Nanobody replacements against a Paenibacillus transmembrane secretion effector

A loop tyrosine is the landmark of this site on the target, a transmembrane secretion effector from Paenibacillus, shown here as what may be a single domain. The binder is a 114-residue nanobody, numbered sequentially rather than by an antibody scheme.

Target sequence: MSRIIFVEYRIDPAQREKYLRLIQAKLASYSNVVLYEGTDQPNVFVEQYMGTTPEDYVTMKRIRLNEESDWDEVTDCIPGGRTKLHIWEFESK

Starting nanobody: QVQLVESGGGLVQAGGSLRLSCAASGSTSDISQMGWYRQAPGKQRELVAAINLLSIINYADSVKGRFTLSRDNAKNTVYLQMNSLKPEDTAVYYCNVKARYDYWGQGTQVTVSS

Folding the sequences together gives this model.
Amino acid sequence: MSRIIFVEYRIDPAQREKYLRLIQAKLASYSNVVLYEGTDQPNVFVEQYMGTTPEDYVTMKRIRLNEESDWDEVTDCIPGGRTKLHIWEFESK
Amino acid sequence: QVQLVESGGGLVQAGGSLRLSCAASGSTSDISQMGWYRQAPGKQRELVAAINLLSIINYADSVKGRFTLSRDNAKNTVYLQMNSLKPEDTAVYYCNVKARYDYWGQGTQVTVSS
């Protein structure tokens, strides 16, 4: 059984260059992530983490949604902030 | 606030071993990364090893296979086991914790003599 975490949001176009530098630096330490941008939805991004555990999902939600953290610099690029940052876990069938 | 308590370090002959520890206390629920950086005289501070919020450990290429980072989650403590030490490992080693703020230890000197 395998699991993935999706983190999905839209980036303020005025902050796109800043966002791309920040997210690239954040994701550099994750060997299990791919960053996607919508082909028909510019500035909509998905972080897809693969091979994750249920504990990883709880931790990701705590750090990204519920705590002030060093990830806030990424979230600050999202119009509306954390309320527009969406996180889901999926498991293989 | 996060407080960091570093221990370990010192003088060792080439081929020897040292173990560093860093305990984080205070408001630790927002910690997203813990690890070690080092800075040799005249050089920039560089990552040695760090563990991120998904428990993935990243090592500098120069220390892979010789250094091992581990974490005790109950104590919010990371350990750096440094084996097969070389003179080029000589540096001040800094504990780093990334949370709401970026926290740094005071640094501990590691000196590897030939």

The tyrosine is the target's Y30, and binder residues N52, L53, L54 and I56 of CDR2 gather around it. Binder CDR1 and CDR3 face an acidic target loop running from E67 to W71. All structures and changes in binding described here are predictions, and none is a measurement. Each candidate is built on the incumbent, the best design so far, and compared with it.

1. I56V, in CDR2, makes the nanobody less likely to bind, by the model. The isoleucine rests against target Y30, whereas valine, a carbon shorter, only grazes target S29, S31 and N32. Binder L53 also loses Y30, and binder N52 loses a hydrogen bond to target S29, so the extra carbon may steady its neighbors. I56 stays.

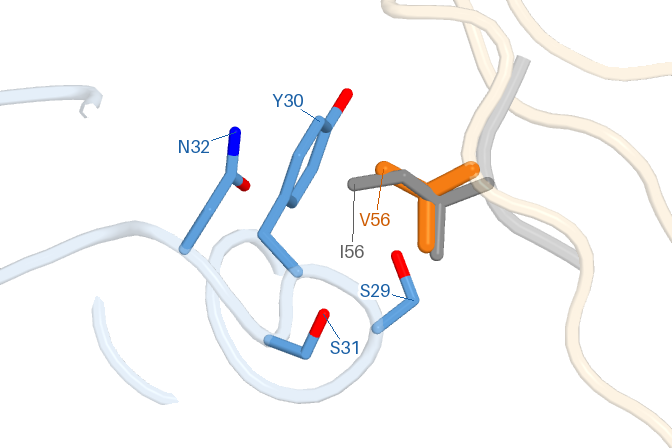
I56V beside target S29, Y30, S31 and N32, with the old side chain gray, the new one orange and target residues blue. Only one of the repeated predictions is pictured each time, with dashes for its possible hydrogen bonds; a bond that most other predictions lack is treated as absent in the text.

2. K98I, in CDR3, leaves the predicted chance of binding about the same. The lysine hardly reaches target D70 and forms no salt bridge. Isoleucine sits closer, but a hydrocarbon probably gains little from a carboxylate. The incumbent keeps K98.

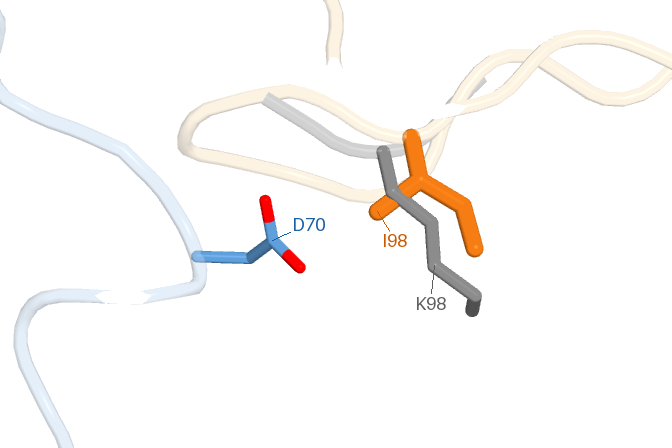
K98I with target D70.

3. With S32T, in CDR1, the model finds binding more likely. Threonine keeps the serine's hydrogen bond to target D70 and adds contact with target I63 and W71. Its methyl group plausibly fills a small hydrophobic space, outweighing the loss of binder L53's contact with W71 and binder D30's with E67. This becomes the incumbent.

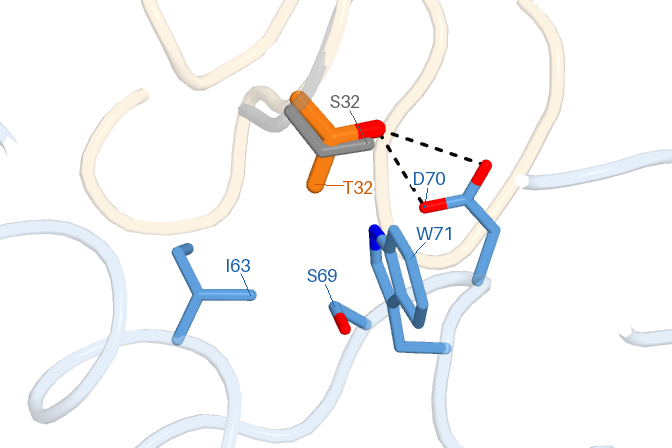
S32T among target I63, S69, D70 and W71.

4. T32I is far less likely to bind, by the model. Isoleucine is larger than threonine and has no hydroxyl for target D70. The complex cannot be placed with confidence, so blaming either difference is inference. T32 stays.

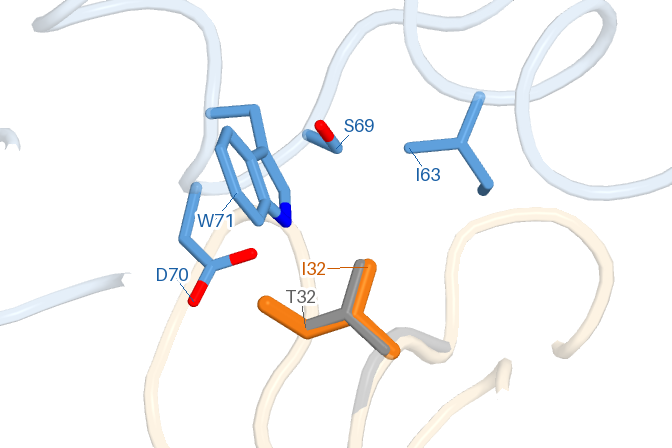
T32I, laid onto the incumbent's pose, with target I63, S69, D70 and W71.

5. T32F also makes predicted binding much less likely. No dependable pose emerges, but a phenyl ring cannot hydrogen-bond to target D70 and is probably too big for the space beside target I63 and W71. It is dropped.

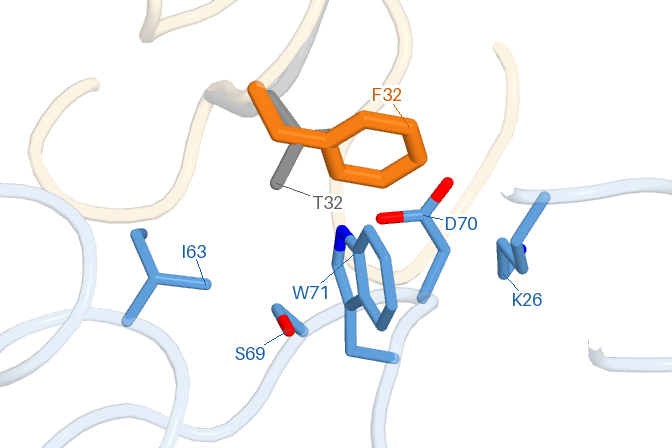
T32F, laid onto the incumbent's pose, with target K26, I63, S69, D70 and W71.

6. S29A, in CDR1, makes no real difference to the prediction. Alanine gives up the serine's hydrogen bond to target E67 but keeps the backbone bond to target R62, suggesting that the side chain contributes little. The binder keeps its serine.

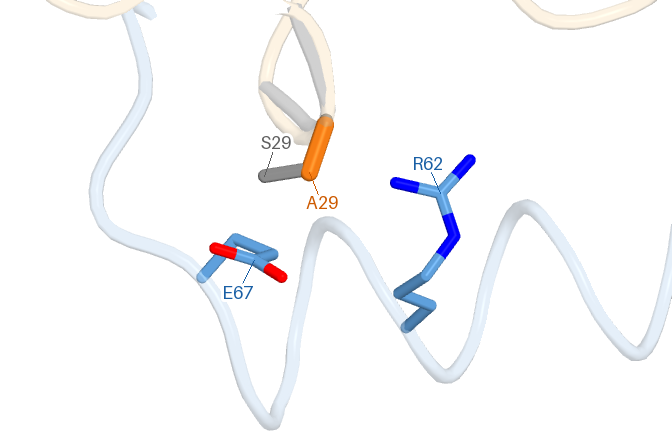
S29A with target R62 and E67.

7. N52M, in CDR2, is much less likely to bind in the model. The asparagine hydrogen-bonds to both the backbone and the side chain of target S29. Methionine lies against target S29 and Y30 but makes neither bond. Binder L53 shifts, gaining a backbone bond to Y30 and contact with W71 while losing T59, which apparently does not compensate. N52 stays.

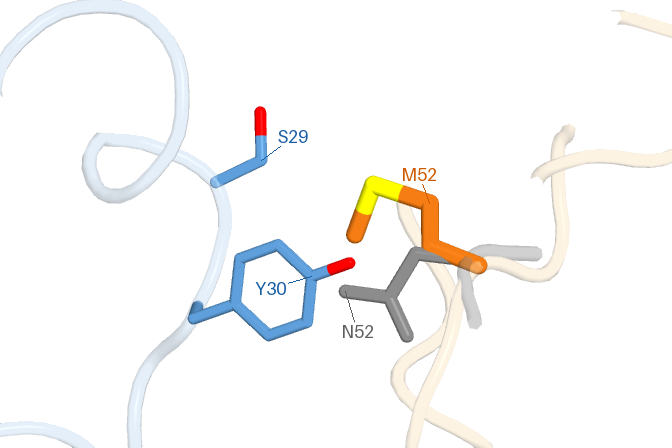
N52M with target S29 and Y30.

8. For T32N, the modelled likelihood of binding falls steeply. Asparagine still hydrogen-bonds to target D70 and touches target I63, but loses W71. The bond alone is evidently not enough, and since serine also lacks the W71 contact, the larger amide may simply fit badly. Threonine is retained.

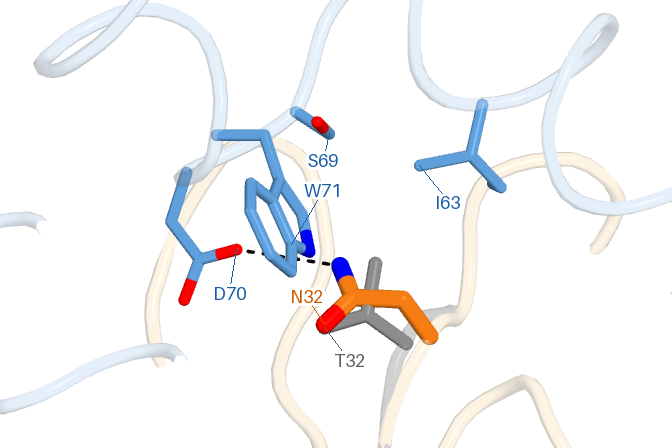
T32N among target I63, S69, D70 and W71.

9. T32Y leaves the nanobody far less likely to bind, by the model, which finds no trustworthy arrangement. Tyrosine has a hydroxyl, but on the end of a ring, presumably too far out to reach target D70 as threonine does. The incumbent stands.

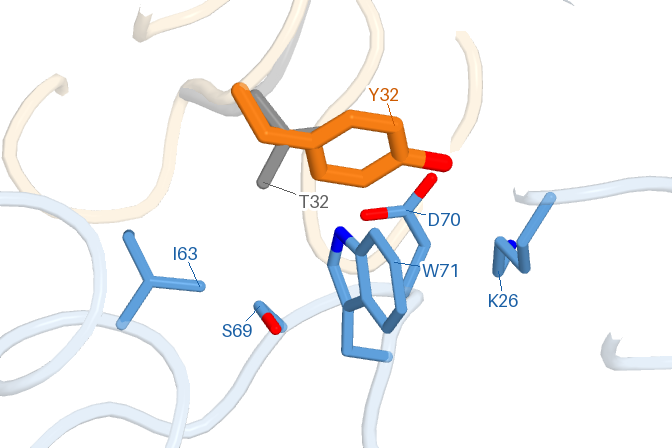
T32Y, laid onto the incumbent's pose, with target K26, I63, S69, D70 and W71.

10. L53M, in CDR2, raises the predicted likelihood of binding. Leucine nestles against target Y30 and the helix residues T59, M60 and I63. Methionine keeps them all and reaches target W71 too, probably because a longer, flexible chain follows this largely hydrophobic surface better. M53 joins T32 in the incumbent.

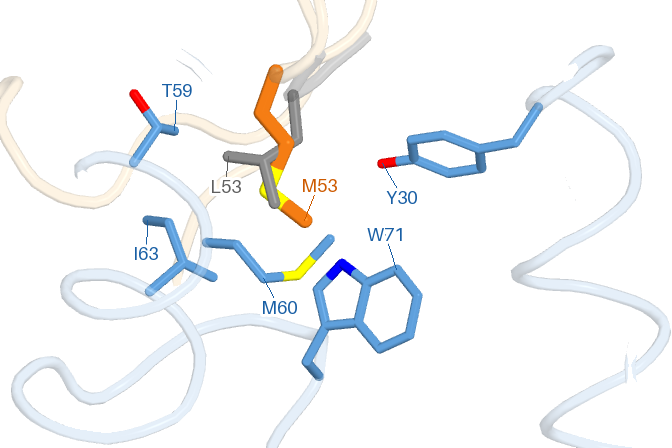
L53M among target Y30, T59, M60, I63 and W71.

11. T32V is, by the model, much less likely to bind. Valine has nearly threonine's shape and still meets target I63 and W71, but with a methyl in place of the hydroxyl it loses target D70 and the hydrogen bond. This is the cleanest evidence that the hydroxyl matters, and T32 stays.

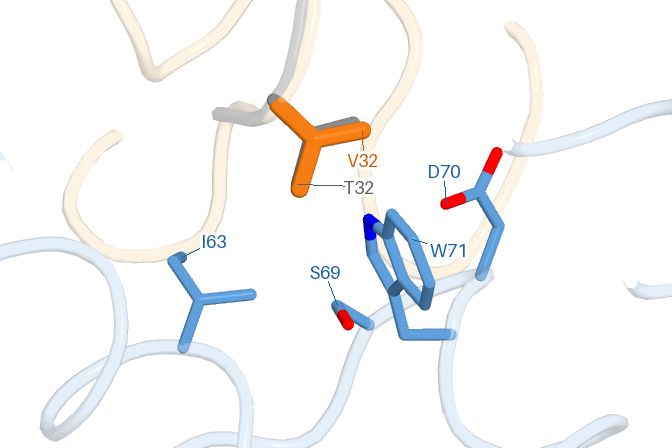
T32V among target I63, S69, D70 and W71.

12. With D30S, in CDR1, binding becomes more likely in the model. Both residues merely brush target I63, E67, E68 and S69, so new contacts do not explain the gain. Removing a negative charge near the glutamates may relieve repulsion. S30 is carried forward.

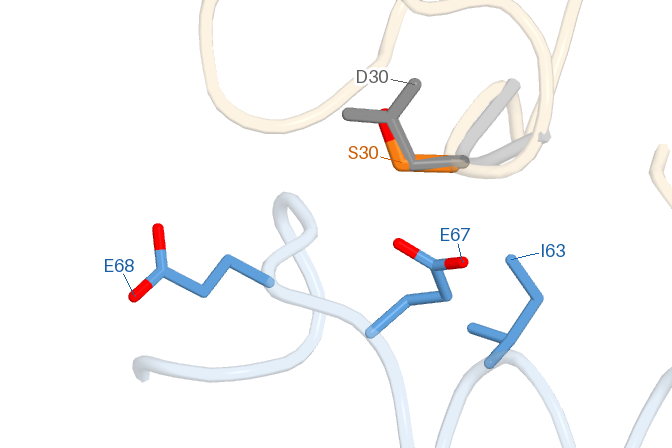
D30S near target I63, E67 and E68.

13. L54W, in CDR2, lowers the modelled chance of binding. Tryptophan keeps leucine's contacts with target Y30, Y49, D56 and M60, adds target I5 and T52, and hydrogen-bonds to the D56 backbone. However, binder M53 loses Y30 and binder N52 loses its bond to the side chain of target S29. The bulky ring seems to displace its neighbors, and L54 stays.

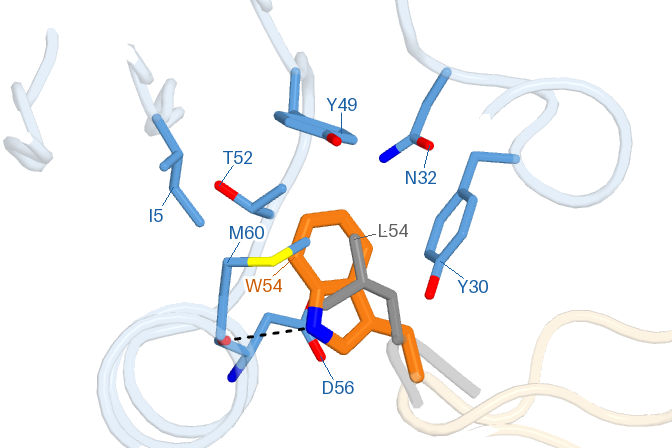
L54W among target I5, Y30, Y49, T52, D56 and M60.

14. N58Y, in CDR2, is less likely to bind, the model says. The asparagine hydrogen-bonds to the backbone of target S29, while tyrosine finds no lasting contact. Binder N52 again loses its bond to that serine's side chain, suggesting that the asparagines work together. N58 is kept.

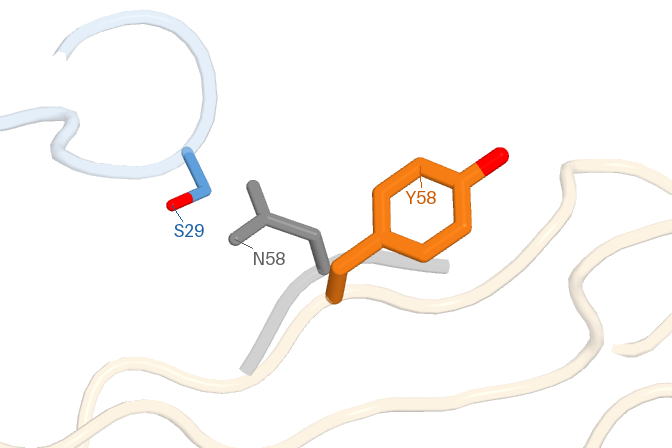
N58Y with target S29.

15. S29D leaves predicted binding essentially unchanged. The backbone bond to target R62 persists, and the aspartate lies against both R62 and the like-charged target E67, where attraction and repulsion may cancel. As with alanine, the side chain seems to matter little. The incumbent is unaltered.

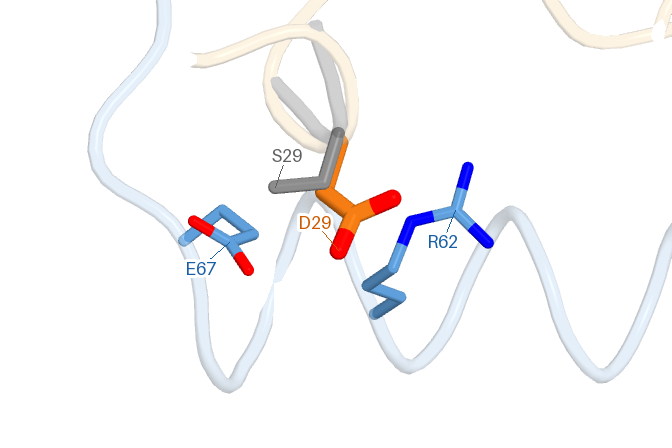
S29D with target R62 and E67.

16. S30N is about as likely to bind as the incumbent, by the model. Asparagine goes beyond serine's glancing contacts, leaning on target E67 and hydrogen-bonding to the backbone of target E68, to no evident benefit. That fits the idea that losing the charge is what helps here. S30 remains.

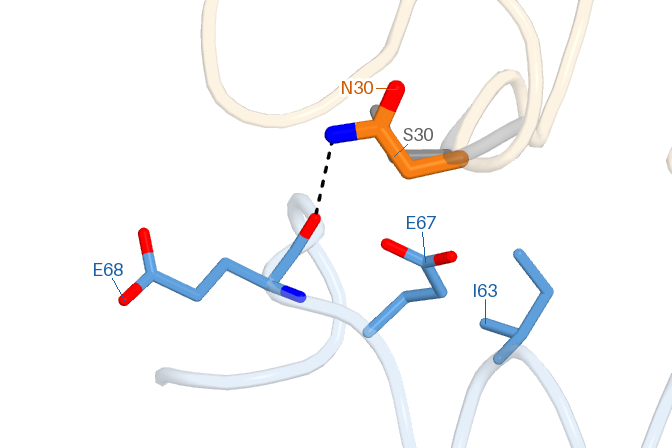
S30N near target I63, E67 and E68.

17. Q33W, in CDR1, hardly moves the prediction. Glutamine only skims target S29. Tryptophan settles against it, and binder S30 gains contact with target E67, but a small polar serine probably offers a large ring little to bury. Q33 stays.

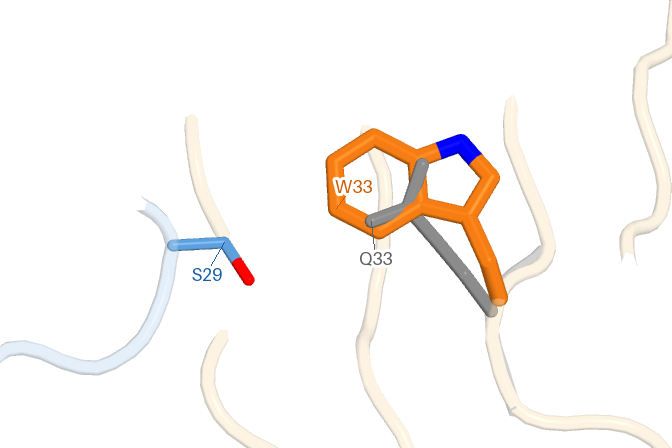
Q33W with target S29.

18. L54K makes binding far less likely, by the model. Lysine might in principle pair with target D56, but no reliable pose is found. The probable cost is putting a charge where leucine lies among target Y30, Y49 and M60. Leucine is retained.

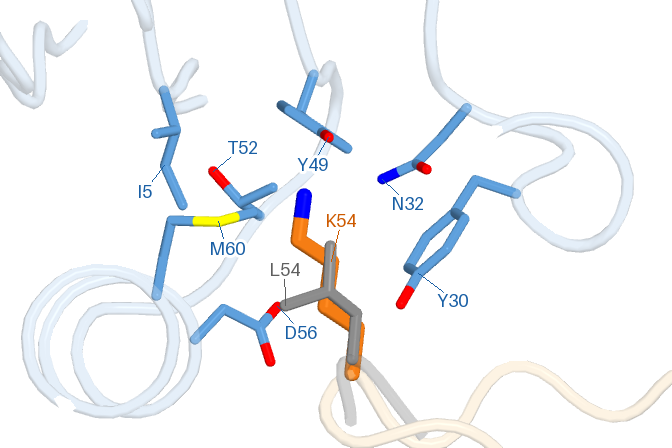
L54K, laid onto the incumbent's pose, with target I5, Y30, Y49, T52, D56 and M60.

19. With R100E, in CDR3, the model rates binding less likely. Arginine forms a salt bridge with target E68. Glutamate still touches E68 but loses the bridge and brings a negative charge to an acidic loop, which probably explains the decline. R100 stays.

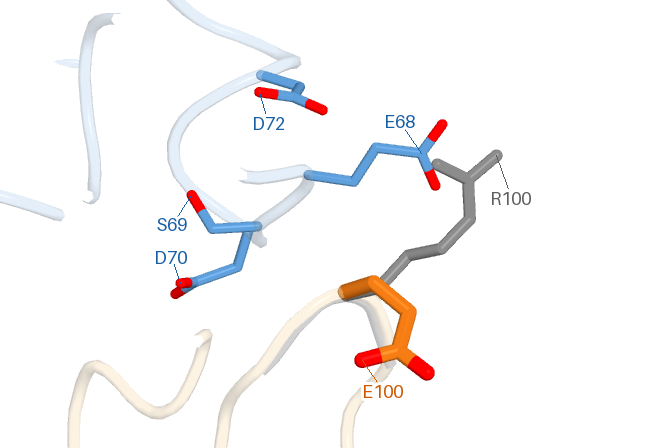
R100E with target E68, S69, D70 and D72.

The best design overall carries D30S+S32T+L53M. By the model it is far more likely to bind than the starting nanobody, and its interface is predicted with confidence.

Final nanobody: QVQLVESGGGLVQAGGSLRLSCAASGSTSSITQMGWYRQAPGKQRELVAAINMLSIINYADSVKGRFTLSRDNAKNTVYLQMNSLKPEDTAVYYCNVKARYDYWGQGTQVTVSS

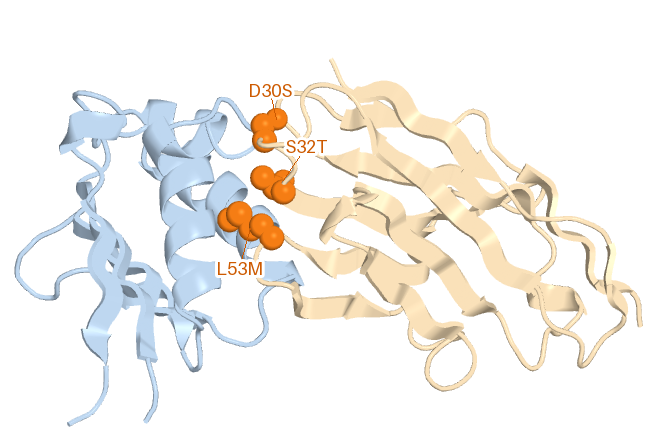
The whole final complex, with the target pale blue, the binder pale orange and the side chains that differ from the start as orange spheres.

Around target Y30 and the neighboring helix, the predictions favor medium-sized hydrophobic side chains: methionine at binder position 53, leucine at 54 and isoleucine at 56. Bulk or charge at 54 and shortening at 56 are disfavored. Target S29 calls for hydrogen-bonding partners, supplied by binder N52 and N58.

Against the acidic loop, they favor threonine at binder position 32, with a hydroxyl for target D70 and a methyl for target I63 and W71. Serine does less well there, and larger or purely hydrophobic residues do much worse than threonine. Binder position 100 prefers arginine, paired with target E68, and position 30 a small neutral polar residue; acids are best avoided at both. Backbone hydrogen bonds from binder S29 to target R62 and binder A99 to target D70 complete the interface, while the side chains at binder positions 29, 33 and 98 tolerate the replacements tried without predicted gain.